# Varying a minibinder against PdxA

How do you cover a protein surface where aromatic and aliphatic side chains lie among lysines, arginines and glutamates? Burying a greasy patch is usually favorable, but stripping water from a nearby charge is costly unless that charge finds a partner.

That is the problem at this site on 4-hydroxythreonine-4-phosphate dehydrogenase PdxA, from an unclassified Candidatus Omnitrophota organism. Every structure and outcome here comes from computational prediction, not measurement.

Target sequence: MKKKVVVTIGDPAGCGPYISLKAIEGIKYKNVEIFLVGDEKILHKINIFKRVKKVVNLIDVKTPRIQKIKKGVASLMGGRASLRYLERALEIIKRENIKTLITAPLSKEAVSLVLPEFRGHTEYLADYFQVKDFAMMMVSPWIKVVLVTRHILLRDVGVSLKKETFLRNFRLVSSFLREKFKIKNPRLVVTSVNPHAGIETFLEREEKIIREAIEETEEEVFGPYPADTLFIKENRKKYHCIICCYHDQAMIPFKLLSLWRGVNLTIGLPIIRTSPAHGVAYEVVRRNKIPFHFSMEEAIKLGLKLS

The 63-residue binder has a long opening loop and two helices.

Starting sequence: MREYTEANLDPYDRPDTDEDEARYMAEARADLRDAFAAYLAQNGGDEDAALADLIEMIGYYVL

The two are predicted to dock like this:
């Protein structure tokens, strides 16, 4: 009953190599087989590598000339390596029938130098597995949030909201909470788009769309409620996941509540995929500062829990 | 000292209680102690330099 997981180190010029090794060093589970995908020529320069190498199956990609990479900047070499680690990880997942992938951060800028249409791990994985219905859940010990819209202008949020989008998210999130988190009766809640949930005037078309979706769903869904009060502890504690209408509505409270332990979880893939809820931290690496590994540690722990 | 066992309240499975909040704060303090120890070692025992590094990194990851 040994759990198998794959961890990629992400961009070799960023924080990923260090935080991956440091997070793995802190793992207390003994019945875990970790496939660590990266370049040994990058990893061996990090002082804890010798200890971590003893407890992982190192998959050394052997990227040509990788030892010459300039740390702390986006580069073609870093982008190539990032993609190679991800591709090799997916090969191992298929070959070993592994269901869990933990990805350290990569740079969209660096990867775009090799693959101009690259939009990040989430979209790459959805395309690889040919999944159309997927969602991003941000998770920490404090809170779970899901974003209904991502990467669009604020003025476009209202017109982009459709009843079917909410219904799809309700099904995806509730199914995931039941199957993976083992929550028997998931309780979802939706934020309103407009202040005061538009209750006073009934002129708020967005809240009507949300109410109609809530009335139609077979899932247990509440709201819509004003975001500015929903995230208060006494209100949010009634629910297992908050579904938010736009990026900042979710991410501002998520970051404040989750500190340095936030995790990005992809819903709807045929595998479990987590990542730390931060980027490559090139600036931290350039200044020779020790990056925080806590979000990577949480990503691994959550990936193991959900396996 | 973090404890993630079936006998303990799992933060991912249920809404928080006051006891959970206290535990999370204790875990956050432990994280900061671990980071400070690392910065102290990196700075050769210079506590002021280690604290400056810690403050900067808190800002980087939270703010």

Each trial makes replacements in the template, meaning the best design so far.

## Trial 1: L32->K and Y60->I

Compared with the starting template, the binder carrying L32->K and Y60->I shows a loss of predicted affinity. In the template, L32 on helix 1 rests against target W260, while Y60 on helix 2 covers target A281 and V284. The variant cannot be placed reliably, so its contacts are unknown. A charge in place of leucine is a plausible cost, but either replacement could be responsible. Neither is kept.

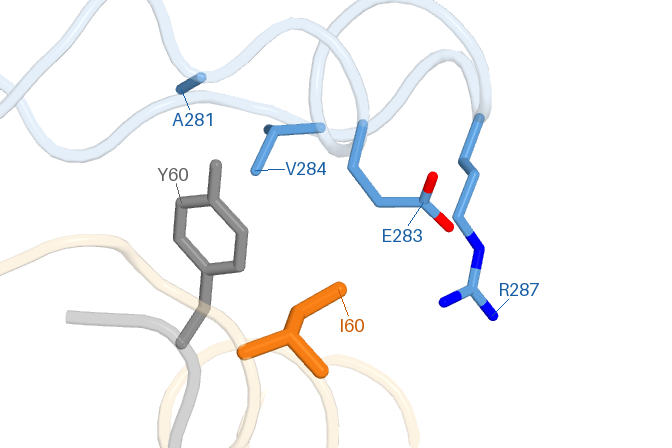
Y60->I beside target A281, E283, V284 and R287, with the old side chain gray, the new one orange and target residues blue. Only one of the repeated predictions is pictured each time, with dashes for its possible hydrogen bonds; the text counts only contacts that most of the models share.

## Trial 2: Y24->L and A38->D

Together, Y24->L and A38->D improve modelled engagement of the target. Both sit on helix 1. L24 keeps tyrosine's packing against target P141 and W142 but gives up its hydrogen bond to that proline's backbone. Where A38 only grazes target I290, D38 forms a salt bridge with target K22. The charge pair may help, though the two effects cannot be separated. Both replacements enter the template.

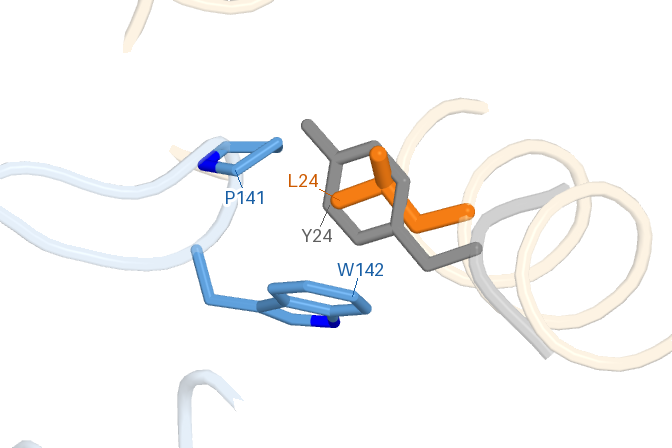
Y24->L beside target P141 and W142.

## Trial 3: L9->W

The L9->W variant is predicted to be about as good a binder as the template. In the loop, leucine touches target K301 and K305, while tryptophan touches only the former. Binder D10 gains a salt bridge to target K305, perhaps offsetting the loss. The template keeps L9.

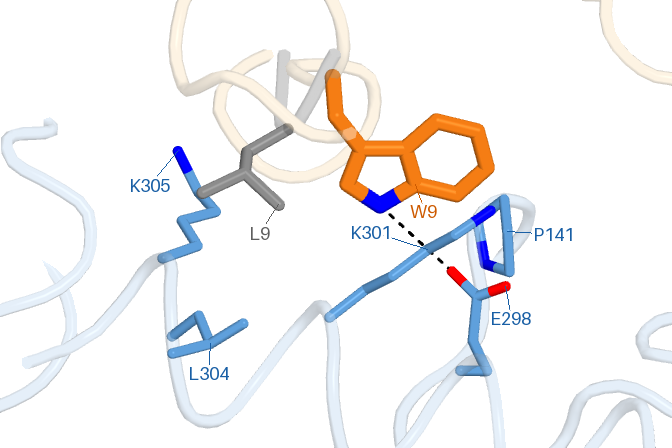
L9->W among target P141, E298, K301, L304 and K305.

## Trial 4: L9->V and D31->E

With L9->V and D31->E, computed binding is about as strong as in the template. The shorter V9 loses steady contact with the target lysines. On helix 1, E31 preserves aspartate's hydrogen bond to target W260, salt bridge to target R261 and packing against target F294, but no longer lies against the tryptophan. Binder E27 also pairs with target R261. Either acid seems acceptable at position 31, and the template stays unchanged.

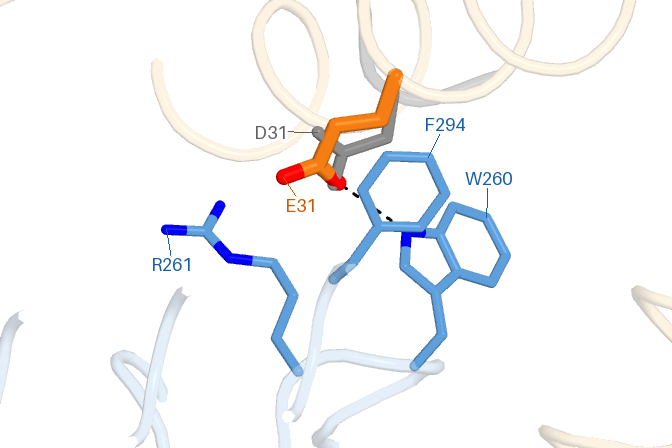
D31->E beside target W260, R261 and F294.

## Trial 5: L24->I

The predicted affinity with L24->I trails that of the template. Leucine reaches both target P141 and W142, whereas isoleucine reaches only the tryptophan. The binder also shifts, bringing its D53 against target K289. The side chains are isomers, so shape is the likely issue: isoleucine branches closer to the backbone. L24 stays.

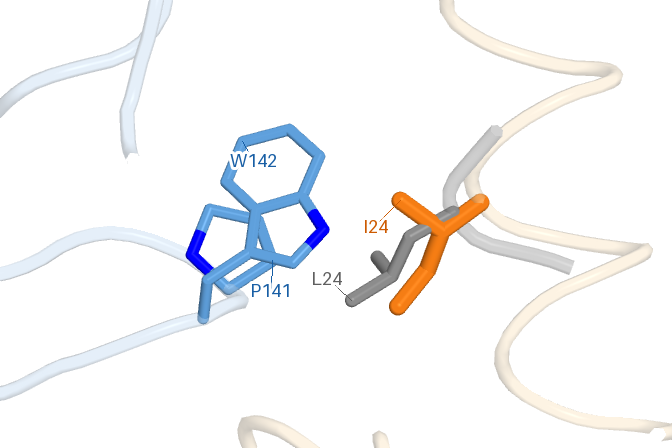
L24->I beside target P141 and W142.

## Trial 6: E6->L and Y12->F

The binder carrying E6->L and Y12->F shows essentially no change in predicted affinity. Loop position 6 has no lasting contact either way. Y12 nestles among target residues including V139, F181 and L302 and hydrogen-bonds to target K144 and E298, yet F12 holds no steady contact. The contacts do not explain why this costs so little. Neither replacement is kept.

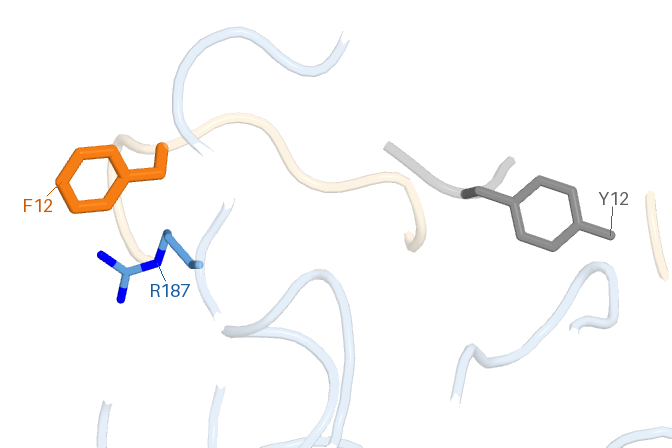
Y12->F near target R187, with the old binder overlaid on the new pose.

## Trial 7: D16->K and D34->E

Modelled engagement improves with D16->K and D34->E. In the loop, D16's salt bridge to target R236 gives way to a hydrogen bond from K16 to the backbone of target P141. On helix 1, D34 only brushes target H293, while E34 hydrogen-bonds to it, presumably thanks to its extra methylene. Either could drive the gain, and both carry forward.

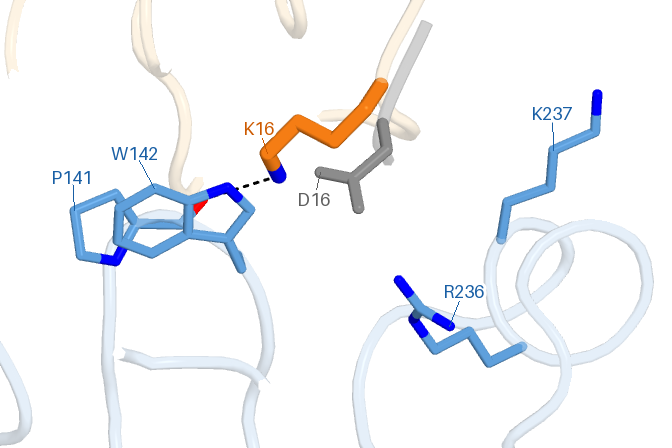
D16->K among target P141, W142, R236 and K237.

## Trial 8: D13->F, Y61->F and L63->T

The variant with D13->F, Y61->F and L63->T is predicted to be a better binder than the template. Loop position 13 trades a salt bridge with target K305 for packing against target F181.

On helix 2, F61 loses tyrosine's hydrogen bond to the target F292 backbone, but its packing extends from target H278 and F292 to include A281, V284 and P291. T63 skims target K255, where leucine has no stable contact, and binder K16 meets target W142. Better nonpolar coverage is a reasonable explanation, though no single replacement can take credit. All three are kept.

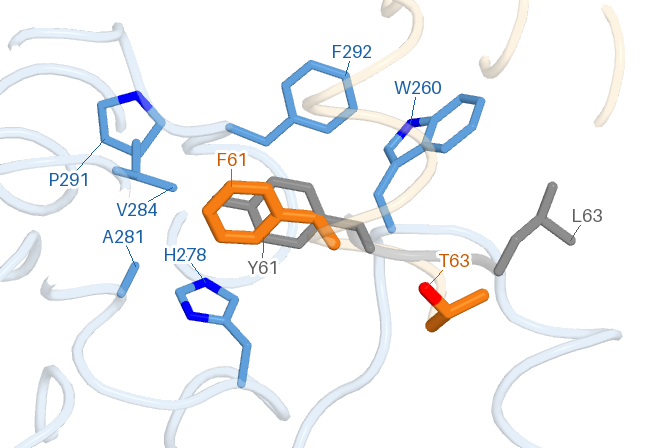
Y61->F and L63->T with target W260, H278, A281, V284, P291 and F292.

## Trial 9: Q42->Y

With Q42->Y, computed binding is stronger than in the template. At this helix 1 position, both side chains hydrogen-bond to the target N288 backbone and lean on target I290, which a ring may cover better.

The binder also repositions. Its M1 meets target G26 and I27 and its R2 meets target P141, while its D10 and Y12 lose contacts, so the gain need not be local. Y42 joins the template.

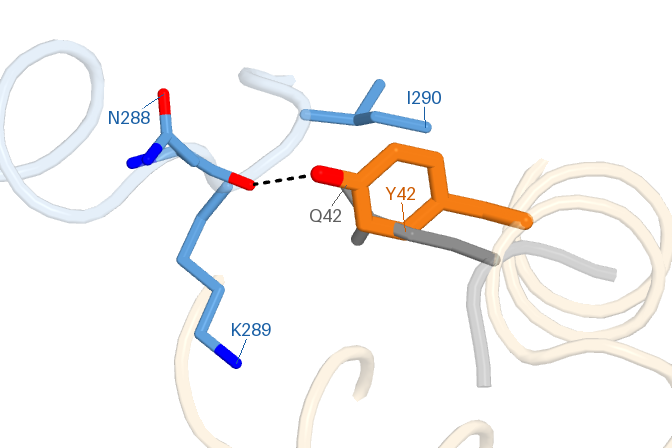
Q42->Y beside target N288, K289 and I290.

## Trial 10: F13->I and M57->L

The predicted affinity with F13->I and M57->L falls far below the template's. F13 now sits against target V139, S140, F181 and L302, whereas I13 makes only glancing contacts. Binder Y12 takes up part of that patch, and binder R2 loses several interactions. On helix 2, L57 retains methionine's contacts with target V284 and F292. This points toward the missing ring without proving it responsible. Both replacements are dropped.

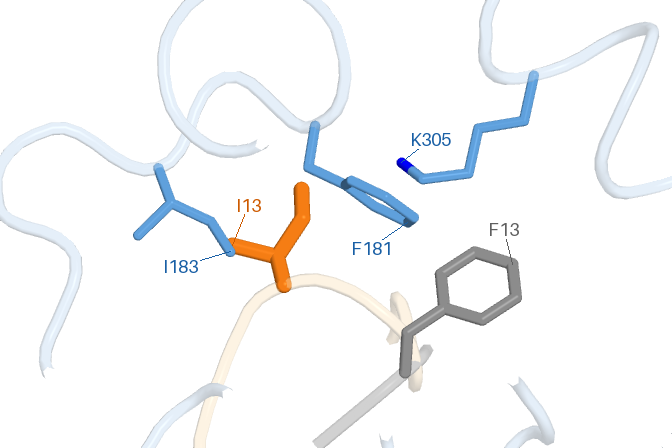
F13->I near target F181, I183 and K305, with the old binder overlaid on the new pose.

## Trial 11: M1->L, P15->V and F61->I

The binder carrying M1->L, P15->V and F61->I shows a large loss of predicted affinity. I61 touches only target W260, leaving the broad patch that phenylalanine covers. Position 15 moves from target W142 to H240. L1 keeps target G26 but exchanges target I27, E297 and K301 for K28. The binder shifts, and its R2 changes partners. Losing the aromatic ring or proline's rigidity could each matter. The template stands.

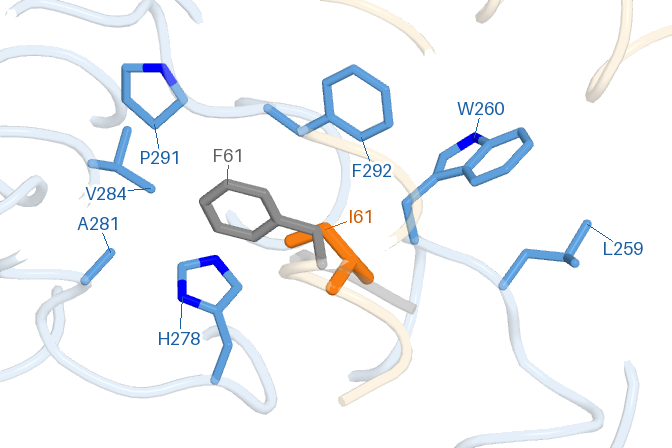
F61->I among target L259, W260, H278, A281, V284, P291 and F292.

## Trial 12: L24->F and D38->E

Together, L24->F and D38->E sharply reduce modelled engagement. Local contacts offer little explanation: F24 still meets target P141 and W142, and E38 keeps the bridge to target K22 while adding contacts with target Y18 and I290. However, binder M1 and R2 lose contacts, so the larger side chains may disturb the fit elsewhere. Neither is adopted.

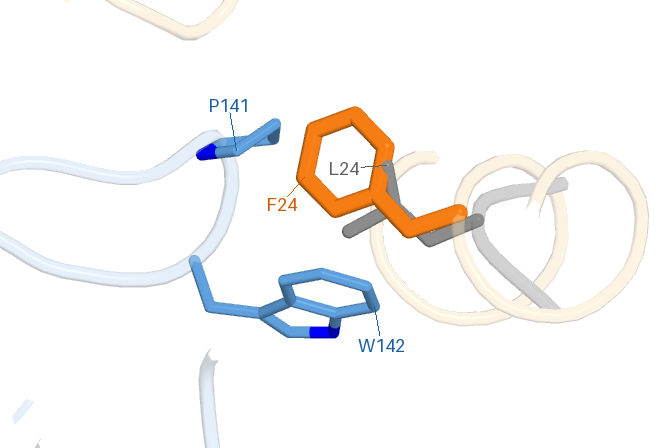
L24->F beside target P141 and W142.

## Trial 13: L32->R

The L32->R variant is predicted to be a worse binder than the template. Leucine touches target W260 and F292, while arginine keeps only the tryptophan. The binder shifts, loosening its M1 and R2. Consistent with the lysine in trial 1, a long, charged side chain appears poorly suited to this aromatic patch. L32 stays.

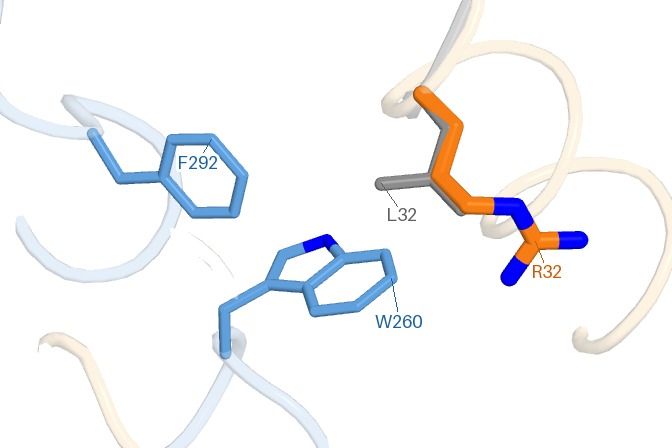
L32->R beside target W260 and F292.

## Trial 14: E3->L, F13->I and Y39->F

With E3->L, F13->I and Y39->F, computed binding is far weaker than in the template. Loop residue E3 merely brushes target K28 and K301, and L3 finds no steady partner. I13 again loses phenylalanine's packing. On helix 1, F39 still covers target I290 and F292 but lacks the hydroxyl that bonds to the isoleucine's backbone. Sharing F13->I with trial 10 makes that replacement a suspect, though it is never tested alone. None is kept.

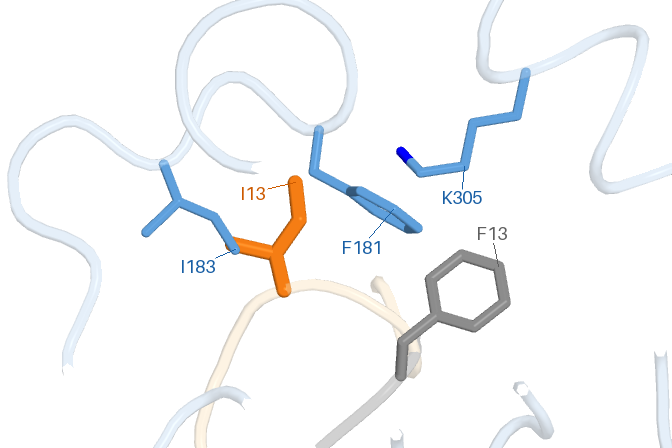
F13->I near target F181, I183 and K305, with the old binder superimposed on the new pose.

## What this target wants

The best design is the template from trial 9, predicted to bind far better than the start, with a confidently modelled interface. It carries D13->F, D16->K, Y24->L, D34->E, A38->D, Q42->Y, Y61->F and L63->T.

Final sequence: MREYTEANLDPYFRPKTDEDEARLMAEARADLREAFADYLAYNGGDEDAALADLIEMIGYFVT

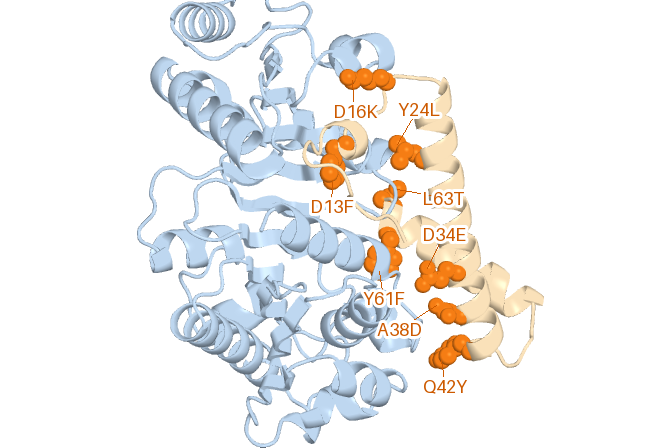
The final complex, with the target pale blue, the binder pale orange and side chains that differ from the start as orange spheres.

The predictions favor well-fitted nonpolar side chains at the heart of the interface: phenylalanine at binder position 13 against target F181, leucine at 24 against target P141 and W142, leucine at 32 against target W260 and F292, and phenylalanine at 61 against target H278, V284 and F292.

Around them, the favored design supplies polar partners. Binder acids at 31, 34 and 38 meet target R261, H293 and K22, respectively, while tyrosines at 39 and 42 combine packing with hydrogen bonds to the target backbone. Binder positions 6, 9 and 12 appear more forgiving in the templates tested.

The predictions argue against a positive charge at binder position 32 and isoleucine at 24. Less certainly, because these replacements come in groups, they also disfavor isoleucine at 13 or 61 and enlarging 24 and 38 together.